User: Which surface of the target does this antibody Fv cover? The target is the ATP synthase epsilon chain from Alphaproteobacteria.

Target sequence: MADRVEFELVSPQRLVKAQLVDMVVIPCSEGDIGVLPGHTPLIGTVRPGVVDMYENGKVSESIFVSGGFVEVTPDRCTLLAEEATYIHDLDQGTAQTRLDAGRQDLEKASSEIEKANAEASIKTAEAMLAALGVSSAAH

Starting design: VH: QVQLQESGAEVMKPGASVKISCKATGYTFTDYNIEWMKQRPGGGLEYIGEILIKYGITYYNEKFKGKATFTADTSSNTAYMQLSSLTSEDSAVYYCARRKKLKRYWGQGTTLTVSS VL: DIELTQSPATLSVTPGDSVSLSCRASQSVSDYLHWYQQKSHEPPRLLIKYATELVSGIPSRFSGSGSGTDFTLSINSVETEDFGMYFCGQTKDLPRTFGGGTKLEIK

Predicted complex (target, then binder):
Amino acid sequence: MADRVEFELVSPQRLVKAQLVDMVVIPCSEGDIGVLPGHTPLIGTVRPGVVDMYENGKVSESIFVSGGFVEVTPDRCTLLAEEATYIHDLDQGTAQTRLDAGRQDLEKASSEIEKANAEASIKTAEAMLAALGVSSAAH
Amino acid sequence: QVQLQESGAEVMKPGASVKISCKATGYTFTDYNIEWMKQRPGGGLEYIGEILIKYGITYYNEKFKGKATFTADTSSNTAYMQLSSLTSEDSAVYYCARRKKLKRYWGQGTTLTVSS
Amino acid sequence: DIELTQSPATLSVTPGDSVSLSCRASQSVSDYLHWYQQKSHEPPRLLIKYATELVSGIPSRFSGSGSGTDFTLSINSVETEDFGMYFCGQTKDLPRTFGGGTKLEIK
């Protein structure tokens, strides 16, 4: 009886995950959205953050994404992500190293493009570290 | 009404290539993925992979990487699967399917016979 | 890849018998296990979704049970139209996989 939405995760140029879920929560730039069956169509930008997949009222799986686009229809949610990593595969040392490197890159940036790239790397790394704090507490 | 029409049966020699077509009608072609399946006589289904038509992205089961290649032509609403370097192990019925959640609309199947 | 192992390979019965078909997964698929019927020269037909949910239009003599790794399809009082092949399939992970099938045949 329970209706489900088809969630597809693409990252990059390949289908990584395809599963029917009760709900998926997407970290959109303007705020998190919960996608349930029959959700109004939308296209949104995705900020670095955690995608939560729900089964029977509980989070069954969490995936970190570095950003991208989401397209929602009443039956399907497709997330086109730059990077995607299961939460349990994130590494704190790697995230800290990316953060430190991003901060150095920002300090040395001499163009608008270099500055933007450094800021994006910093935001992604900060989101990874935040997700690991939540993920560590959950287990 | 959703319909998928596959190309007709093929008899091929080992080493050849074949391209199976799957023409879709009755829905907006780009809204749904096309899956490809293999079934040997008396056997179960094998999922070969699928093409996300809207995004032009493919997924291949590792068993079929290098064997199968998916393409689509949105002007003719037709998906294609090419099978290369055919062997007798490729003899089977091949289905395309459009899946909406768990419901599939199947093509009629394309029988491929590879023999010397 | 998640392997699905079906047993028995063949089940010979007379109409009116009640039967159970088994599907075992090599790792947990939660409830993402579905049952299909395939008659000769036809594509598969979905019978049960999410291990236990009867699909609309499927006779109530079909039922499914199980979760995780062990699943059962039951047919209460087999009818002549029920003979054919039965497959389980999982949608937990890519690639999607199917069992090898159980042939239900007349004794």

Expert: It covers several strands and their adjoining loops, where the target's hydrophobic Leu15, Leu20 and Leu80 lie among charged side chains. Many are acidic, including Glu6, Glu8, Glu55, Glu71 and Asp75, while Arg4, Lys17 and Arg76 supply positive charge. All structures and binding effects here are computed, not measured. Binder residues carry a VH or VL label, and numbering is sequential along each chain.

User: If the binder carries VH Tyr32→Phe and VH Leu102→Gln, does binding get stronger?

Expert: No, it is predicted to weaken sharply. VH Tyr32 in CDR-H1 only grazes target Asp75 and Arg76, while VH Leu102 in CDR-H3 rests against target Leu20. The variant has no reliably modelled complex. Making a hydrophobic contact polar may be costly, but this round cannot separate the two substitutions. The starting sequence remains the working design.

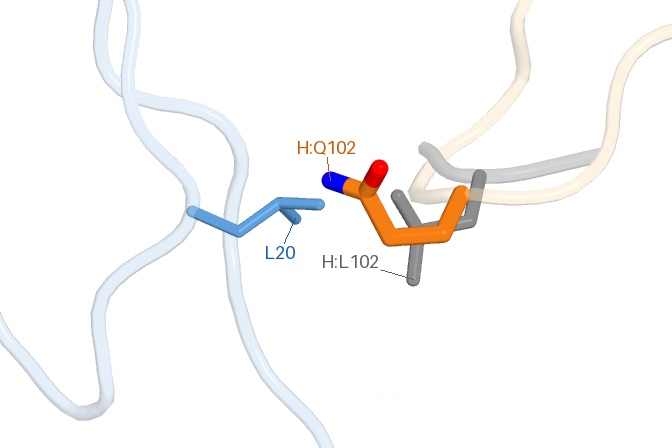
VH Leu102→Gln beside target Leu20, with the old side chain in gray, the new one in orange and the target in blue. Dashes in these pictures mark polar contacts in a single prediction; the discussion ignores those that don't recur across predictions.

User: Is binding gained or reduced with VH Tyr55→Ser?

Expert: Reduced, according to the prediction. This CDR-H2 tyrosine hydrogen-bonds to target Glu71 and lies against Thr78 and Leu80. Serine keeps a hydroxyl but makes no lasting contact, probably because it is too short to reach. Tyrosine stays.

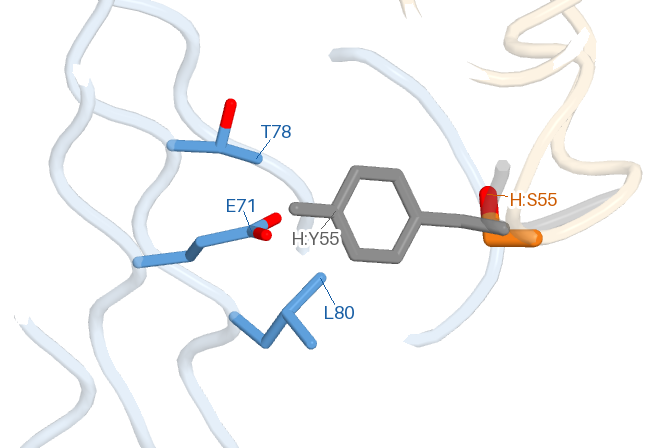
VH Tyr55→Ser with target Glu71, Thr78 and Leu80.

User: Is a variant with VH Lys101→Asp and VL Arg96→Asn preferred over the working design?

Expert: No, the working design is predicted to bind better and is kept. VH Lys101 in CDR-H3 forms salt bridges with target Asp3 and Asp75, hydrogen-bonds with Arg4 and Glu6, and leans on Leu20. Aspartate merely brushes target Ala2 and Asp3. In CDR-L3, VL Asn96 loses the arginine's faint contact with target Ala18. An acid plausibly suits this acidic patch poorly, though either substitution could be responsible.

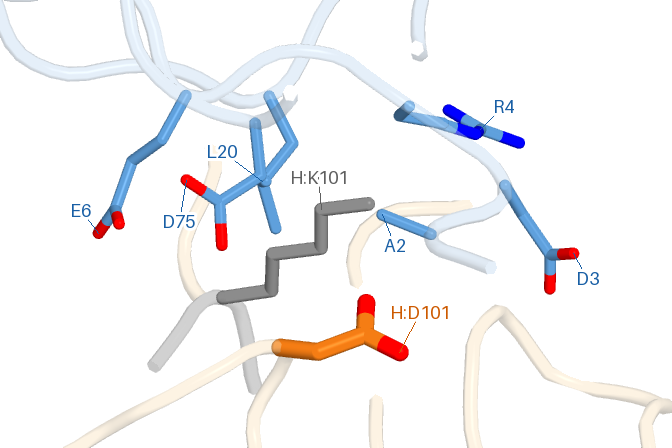
VH Lys101→Asp with target Asp3, Arg4, Glu6, Leu20 and Asp75.

User: If the binder carries VL Thr91→Glu, does it hold the target more tightly?

Expert: No, predicted binding stays about the same. Either residue at this CDR-L3 position only skims target Ala18 and Gln19, which may explain the indifference. A hydrogen bond from VL Tyr32 to target Glu55 disappears without evident cost. The substitution is not adopted.

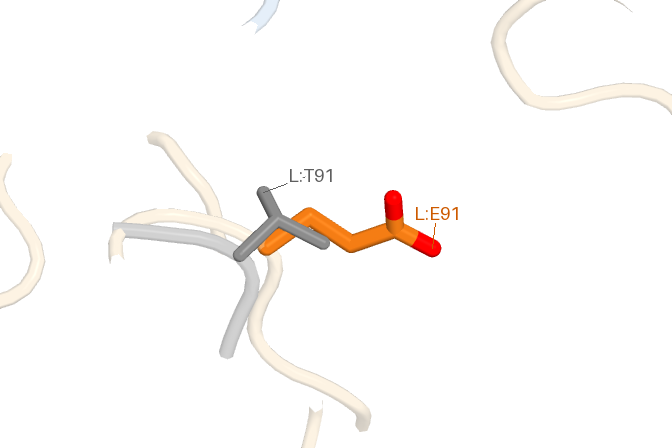
VL Thr91→Glu, with no target residue near enough to be drawn.

User: Do VL Tyr32→Phe and VL Leu94→Thr together raise or lower binding?

Expert: They lower predicted binding greatly, and neither is kept. VL Tyr32 in CDR-L1 nestles against target Gln19, Leu20 and Glu55, with hydrogen bonds to Gln19, Glu55 and the Leu20 backbone. VL Leu94 in CDR-L3 sits against target Leu15, Lys17 and Ala18. The pair removes a hydroxyl and shrinks a hydrophobic side chain, but without a trustworthy bound structure it is unclear which matters.

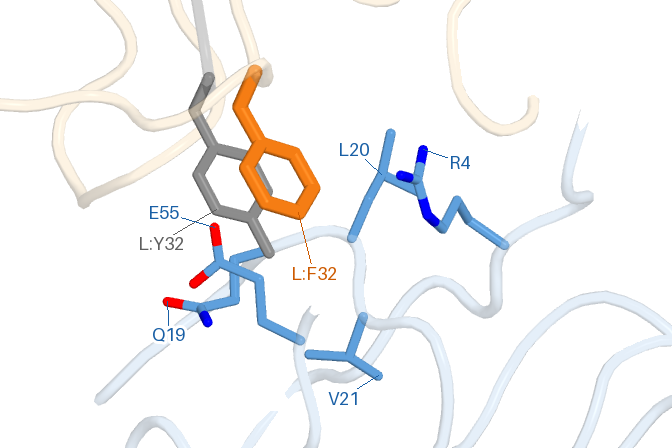
VL Tyr32→Phe with target Arg4, Gln19, Leu20, Val21 and Glu55.

User: Is VL Tyr32→Phe paired with VL Asp93→Ser favored over the working design?

Expert: No, the working design is expected to bind better, so it stands. VL Phe32 preserves the ring's packing but loses its hydrogen bonds, and VL Ser93 in CDR-L3 gives up a salt bridge to target Lys17. Either loss could count. The setback is milder than in the previous round, which shares the phenylalanine, suggesting that VL Leu94→Thr does harm there.

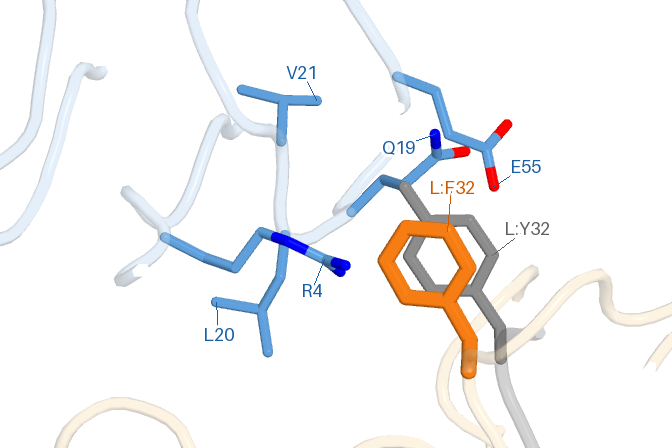
VL Tyr32→Phe near target Gln19, Leu20 and Glu55.

User: With VH Leu52→Ile, does binding strengthen?

Expert: Yes, it is predicted to get stronger. The CDR-H2 leucine presses on target Leu15, whereas isoleucine only lightly meets Glu8, Val10 and Leu15. Meanwhile VH Ile57 gains packing against target Leu15, and VH Tyr55 loses it against target Thr78. The changed branching may let the loop settle differently, though the contacts do not clearly explain the gain. VH Ile52 joins the working design.

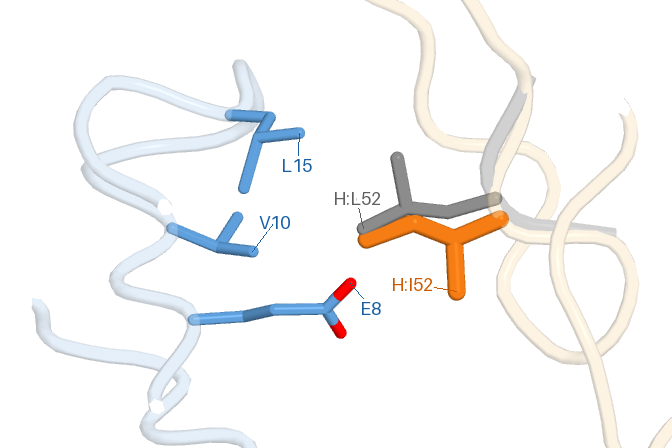
VH Leu52→Ile with target Glu8, Val10 and Leu15.

User: Is binding gained or reduced with VL Tyr32→Ser and VL Leu94→Glu?

Expert: Heavily reduced in the prediction, so both are dropped. Serine removes the ring that covers target Gln19 and Leu20, and glutamate puts a charge where leucine meets target Leu15 and Ala18. No dependable binding arrangement emerges. That fits a need for a hydrophobic residue at VL position 94, although the pairing leaves the cause open.

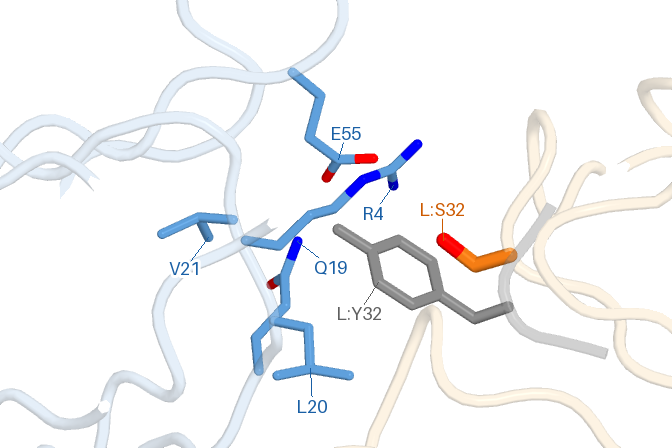
VL Tyr32→Ser with target Arg4, Gln19, Leu20 and Glu55.

User: Does the VH Glu50→Arg variant engage the target better than the working design?

Expert: No, the working design is predicted to bind far better. VH Glu50 in CDR-H2 lies against target Leu15 and close to the like-charged Glu8. Reversing its charge looks attractive on paper, yet the variant cannot be placed on the target with confidence. Arginine may be too bulky here. Glutamate stays.

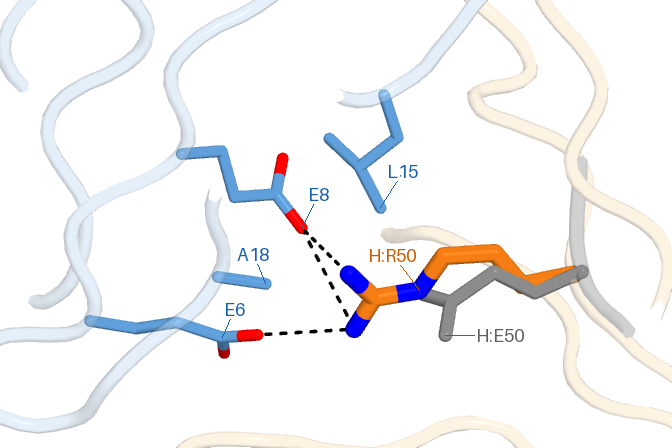
VH Glu50→Arg with target Glu6, Glu8, Leu15 and Ala18.

User: If the binder carries VH Lys101→Gly, does binding get stronger?

Expert: No, computed binding is about the same. The lysine's salt bridges to target Asp3 and Asp75 vanish, and glycine makes only glancing contact with target Glu6 and Leu20. New contacts may compensate: VL Arg96 forms a salt bridge with target Glu6, while VL Ser30 and VL Tyr32 hydrogen-bond to target Glu55 and Arg4, respectively. The lysine appears dispensable, but the working design is unchanged.

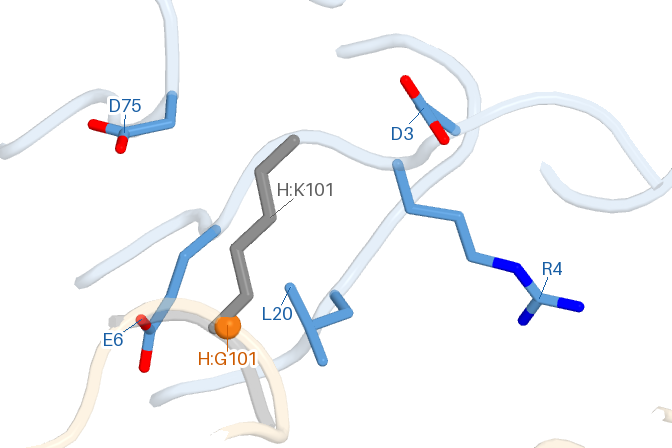
VH Lys101→Gly with target Asp3, Arg4, Glu6, Leu20 and Asp75.

User: Does binding rise or fall with VH Tyr55→Asn?

Expert: It is predicted to fall. Asparagine loses the hydrogen bond to target Glu71 and scarcely reaches Leu80, and nearby VH Ile57 loses its packing against target Gln13 and Leu15. As with serine, a small polar residue seems unable to replace the ring's reach and surface, so tyrosine is retained.

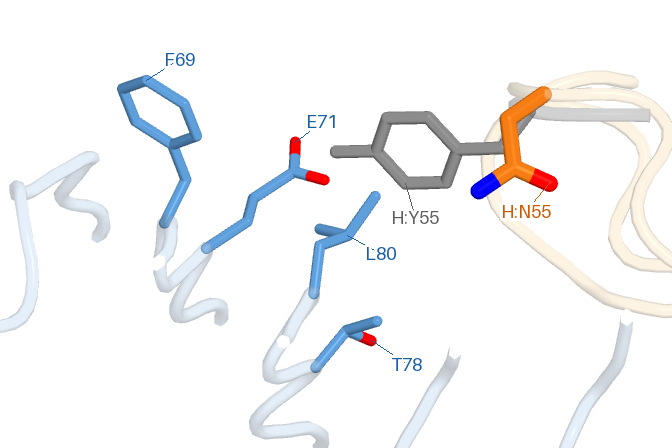
VH Tyr55→Asn with target Phe69, Glu71, Thr78 and Leu80.

User: Is the VL Leu94→Asp variant preferred over the working design?

Expert: No, its predicted binding is far weaker, and leucine stays. No credible complex is modelled once aspartate replaces the side chain lying against target Leu15, Lys17 and Ala18. This round isolates the position, and it suggests that the patch needs nonpolar packing, even with a lysine nearby to attract an acid.

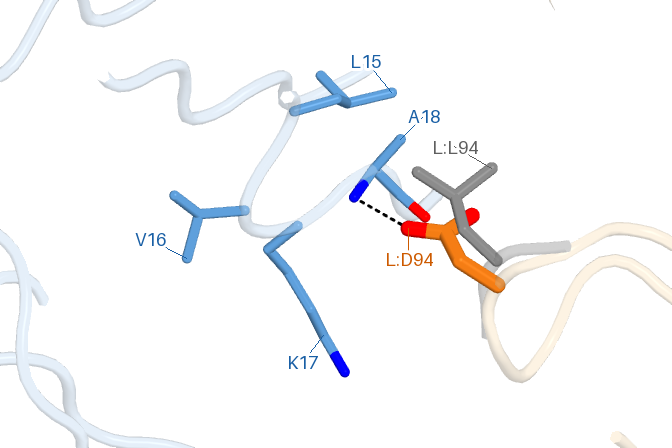
VL Leu94→Asp with target Leu15, Val16, Lys17 and Ala18.

User: If the binder carries VH Tyr32→Arg and VH Lys101→Gly, does binding tighten?

Expert: Yes, it is predicted to get stronger. Where tyrosine hardly engages, VH Arg32 forms salt bridges with target Glu6 and Asp75, despite the nearby Arg76. The VH Gly101 backbone hydrogen-bonds to target Glu6, while VH Lys100 loses its bridge to target Asp75. Since glycine alone changes little, the arginine probably drives the gain, perhaps helped by the room glycine leaves. Both enter the working design.

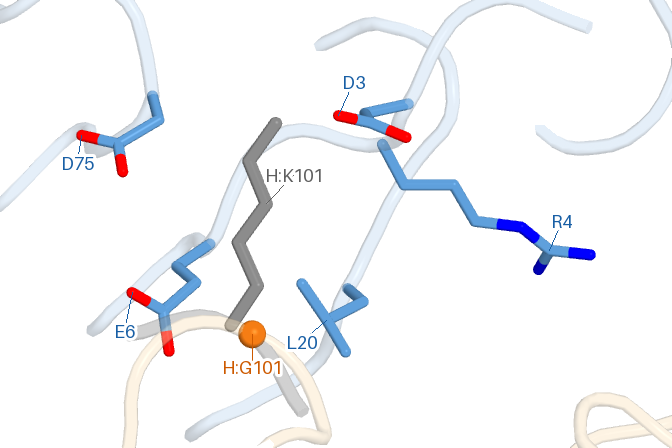
VH Lys101→Gly among target Asp3, Arg4, Glu6, Leu20 and Asp75.

User: On this background, is binding gained or reduced with VH Glu50→Arg?

Expert: Reduced, again by a large predicted margin. This time arginine is modelled forming salt bridges with target Glu6 and Glu8 while keeping the Leu15 contact. However, VH Asn33 loses its hydrogen bond to target Arg76, and VH Ile57 loses packing against target Arg14 and Leu15. Disturbing these neighbors may cost more than the bridges return. The substitution is rejected.

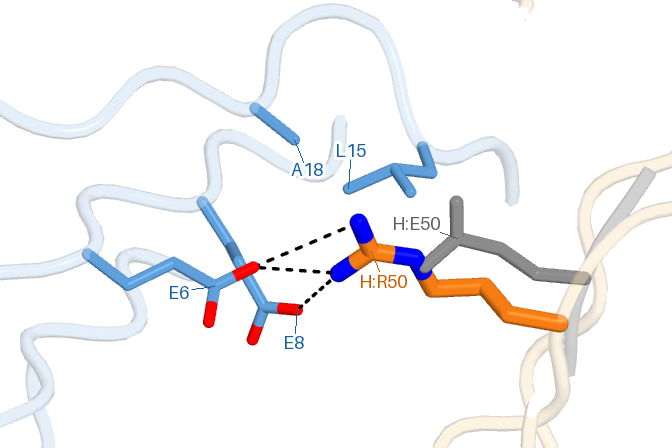
VH Glu50→Arg beside target Glu6, Glu8, Leu15 and Ala18.

User: Is VL Tyr32→Asn favored over the working design?

Expert: Yes, it is predicted to bind better and is adopted. Asparagine gives up the tyrosine's packing and its hydrogen bonds to target Gln19 and the Leu20 backbone. It instead hydrogen-bonds to target Glu55, which loses its bond with VL Ser30. A compact polar group may suit this spot, but the contacts alone do not account for the improvement.

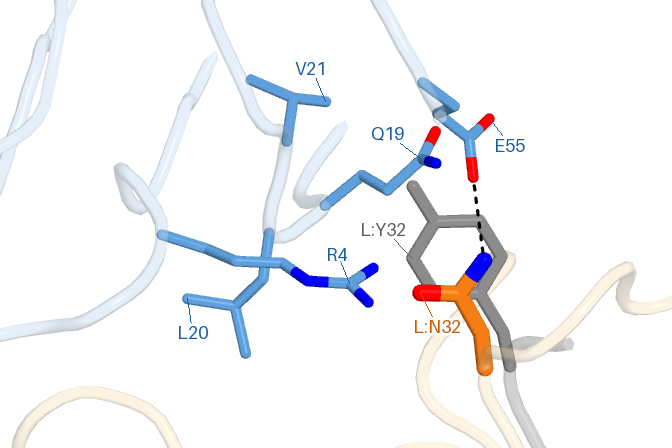
VL Tyr32→Asn with target Arg4, Gln19, Leu20, Val21 and Glu55.

User: Which design comes out best overall?

Expert: The one carrying VH Tyr32→Arg, VH Leu52→Ile, VH Lys101→Gly and VL Tyr32→Asn. It is predicted to bind far better than the start, with a confidently modelled interface.

Final design: VH: QVQLQESGAEVMKPGASVKISCKATGYTFTDRNIEWMKQRPGGGLEYIGEIIIKYGITYYNEKFKGKATFTADTSSNTAYMQLSSLTSEDSAVYYCARRKGLKRYWGQGTTLTVSS VL: DIELTQSPATLSVTPGDSVSLSCRASQSVSDNLHWYQQKSHEPPRLLIKYATELVSGIPSRFSGSGSGTDFTLSINSVETEDFGMYFCGQTKDLPRTFGGGTKLEIK

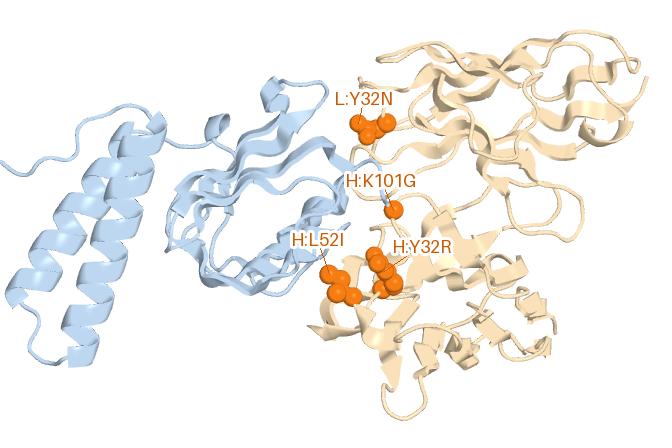
The whole final complex, with the target in pale blue, the binder in pale orange and the side chains that differ from the start as orange spheres.

User: What does this target want from a binder?

Expert: The predictions favor hydrophobic cover around target Leu15, supplied by VL Leu94, VH Ile57 and VH Tyr59, with isoleucine preferred over leucine at VH position 52. They also favor tyrosine at VH position 55, where it reaches both target Glu71 and Leu80.

Around that packing, they favor well-placed charges and hydrogen bonds. In the final model, VH Arg32 pairs with target Asp75, VH Arg99 and the VH Gly101 backbone with target Glu6, and VL Asn32 with target Glu55. VH Asn33 bonds to target Glu8 and Arg76, and VL Asp93 pairs with target Lys17, though neither binder residue is tested alone.

The predictions argue against aspartate, and probably other polar residues, at VL position 94, small polar residues at VH position 55, and arginine at VH position 50. Positive charge seems to suit this acidic surface only where it fits without disrupting the surrounding packing.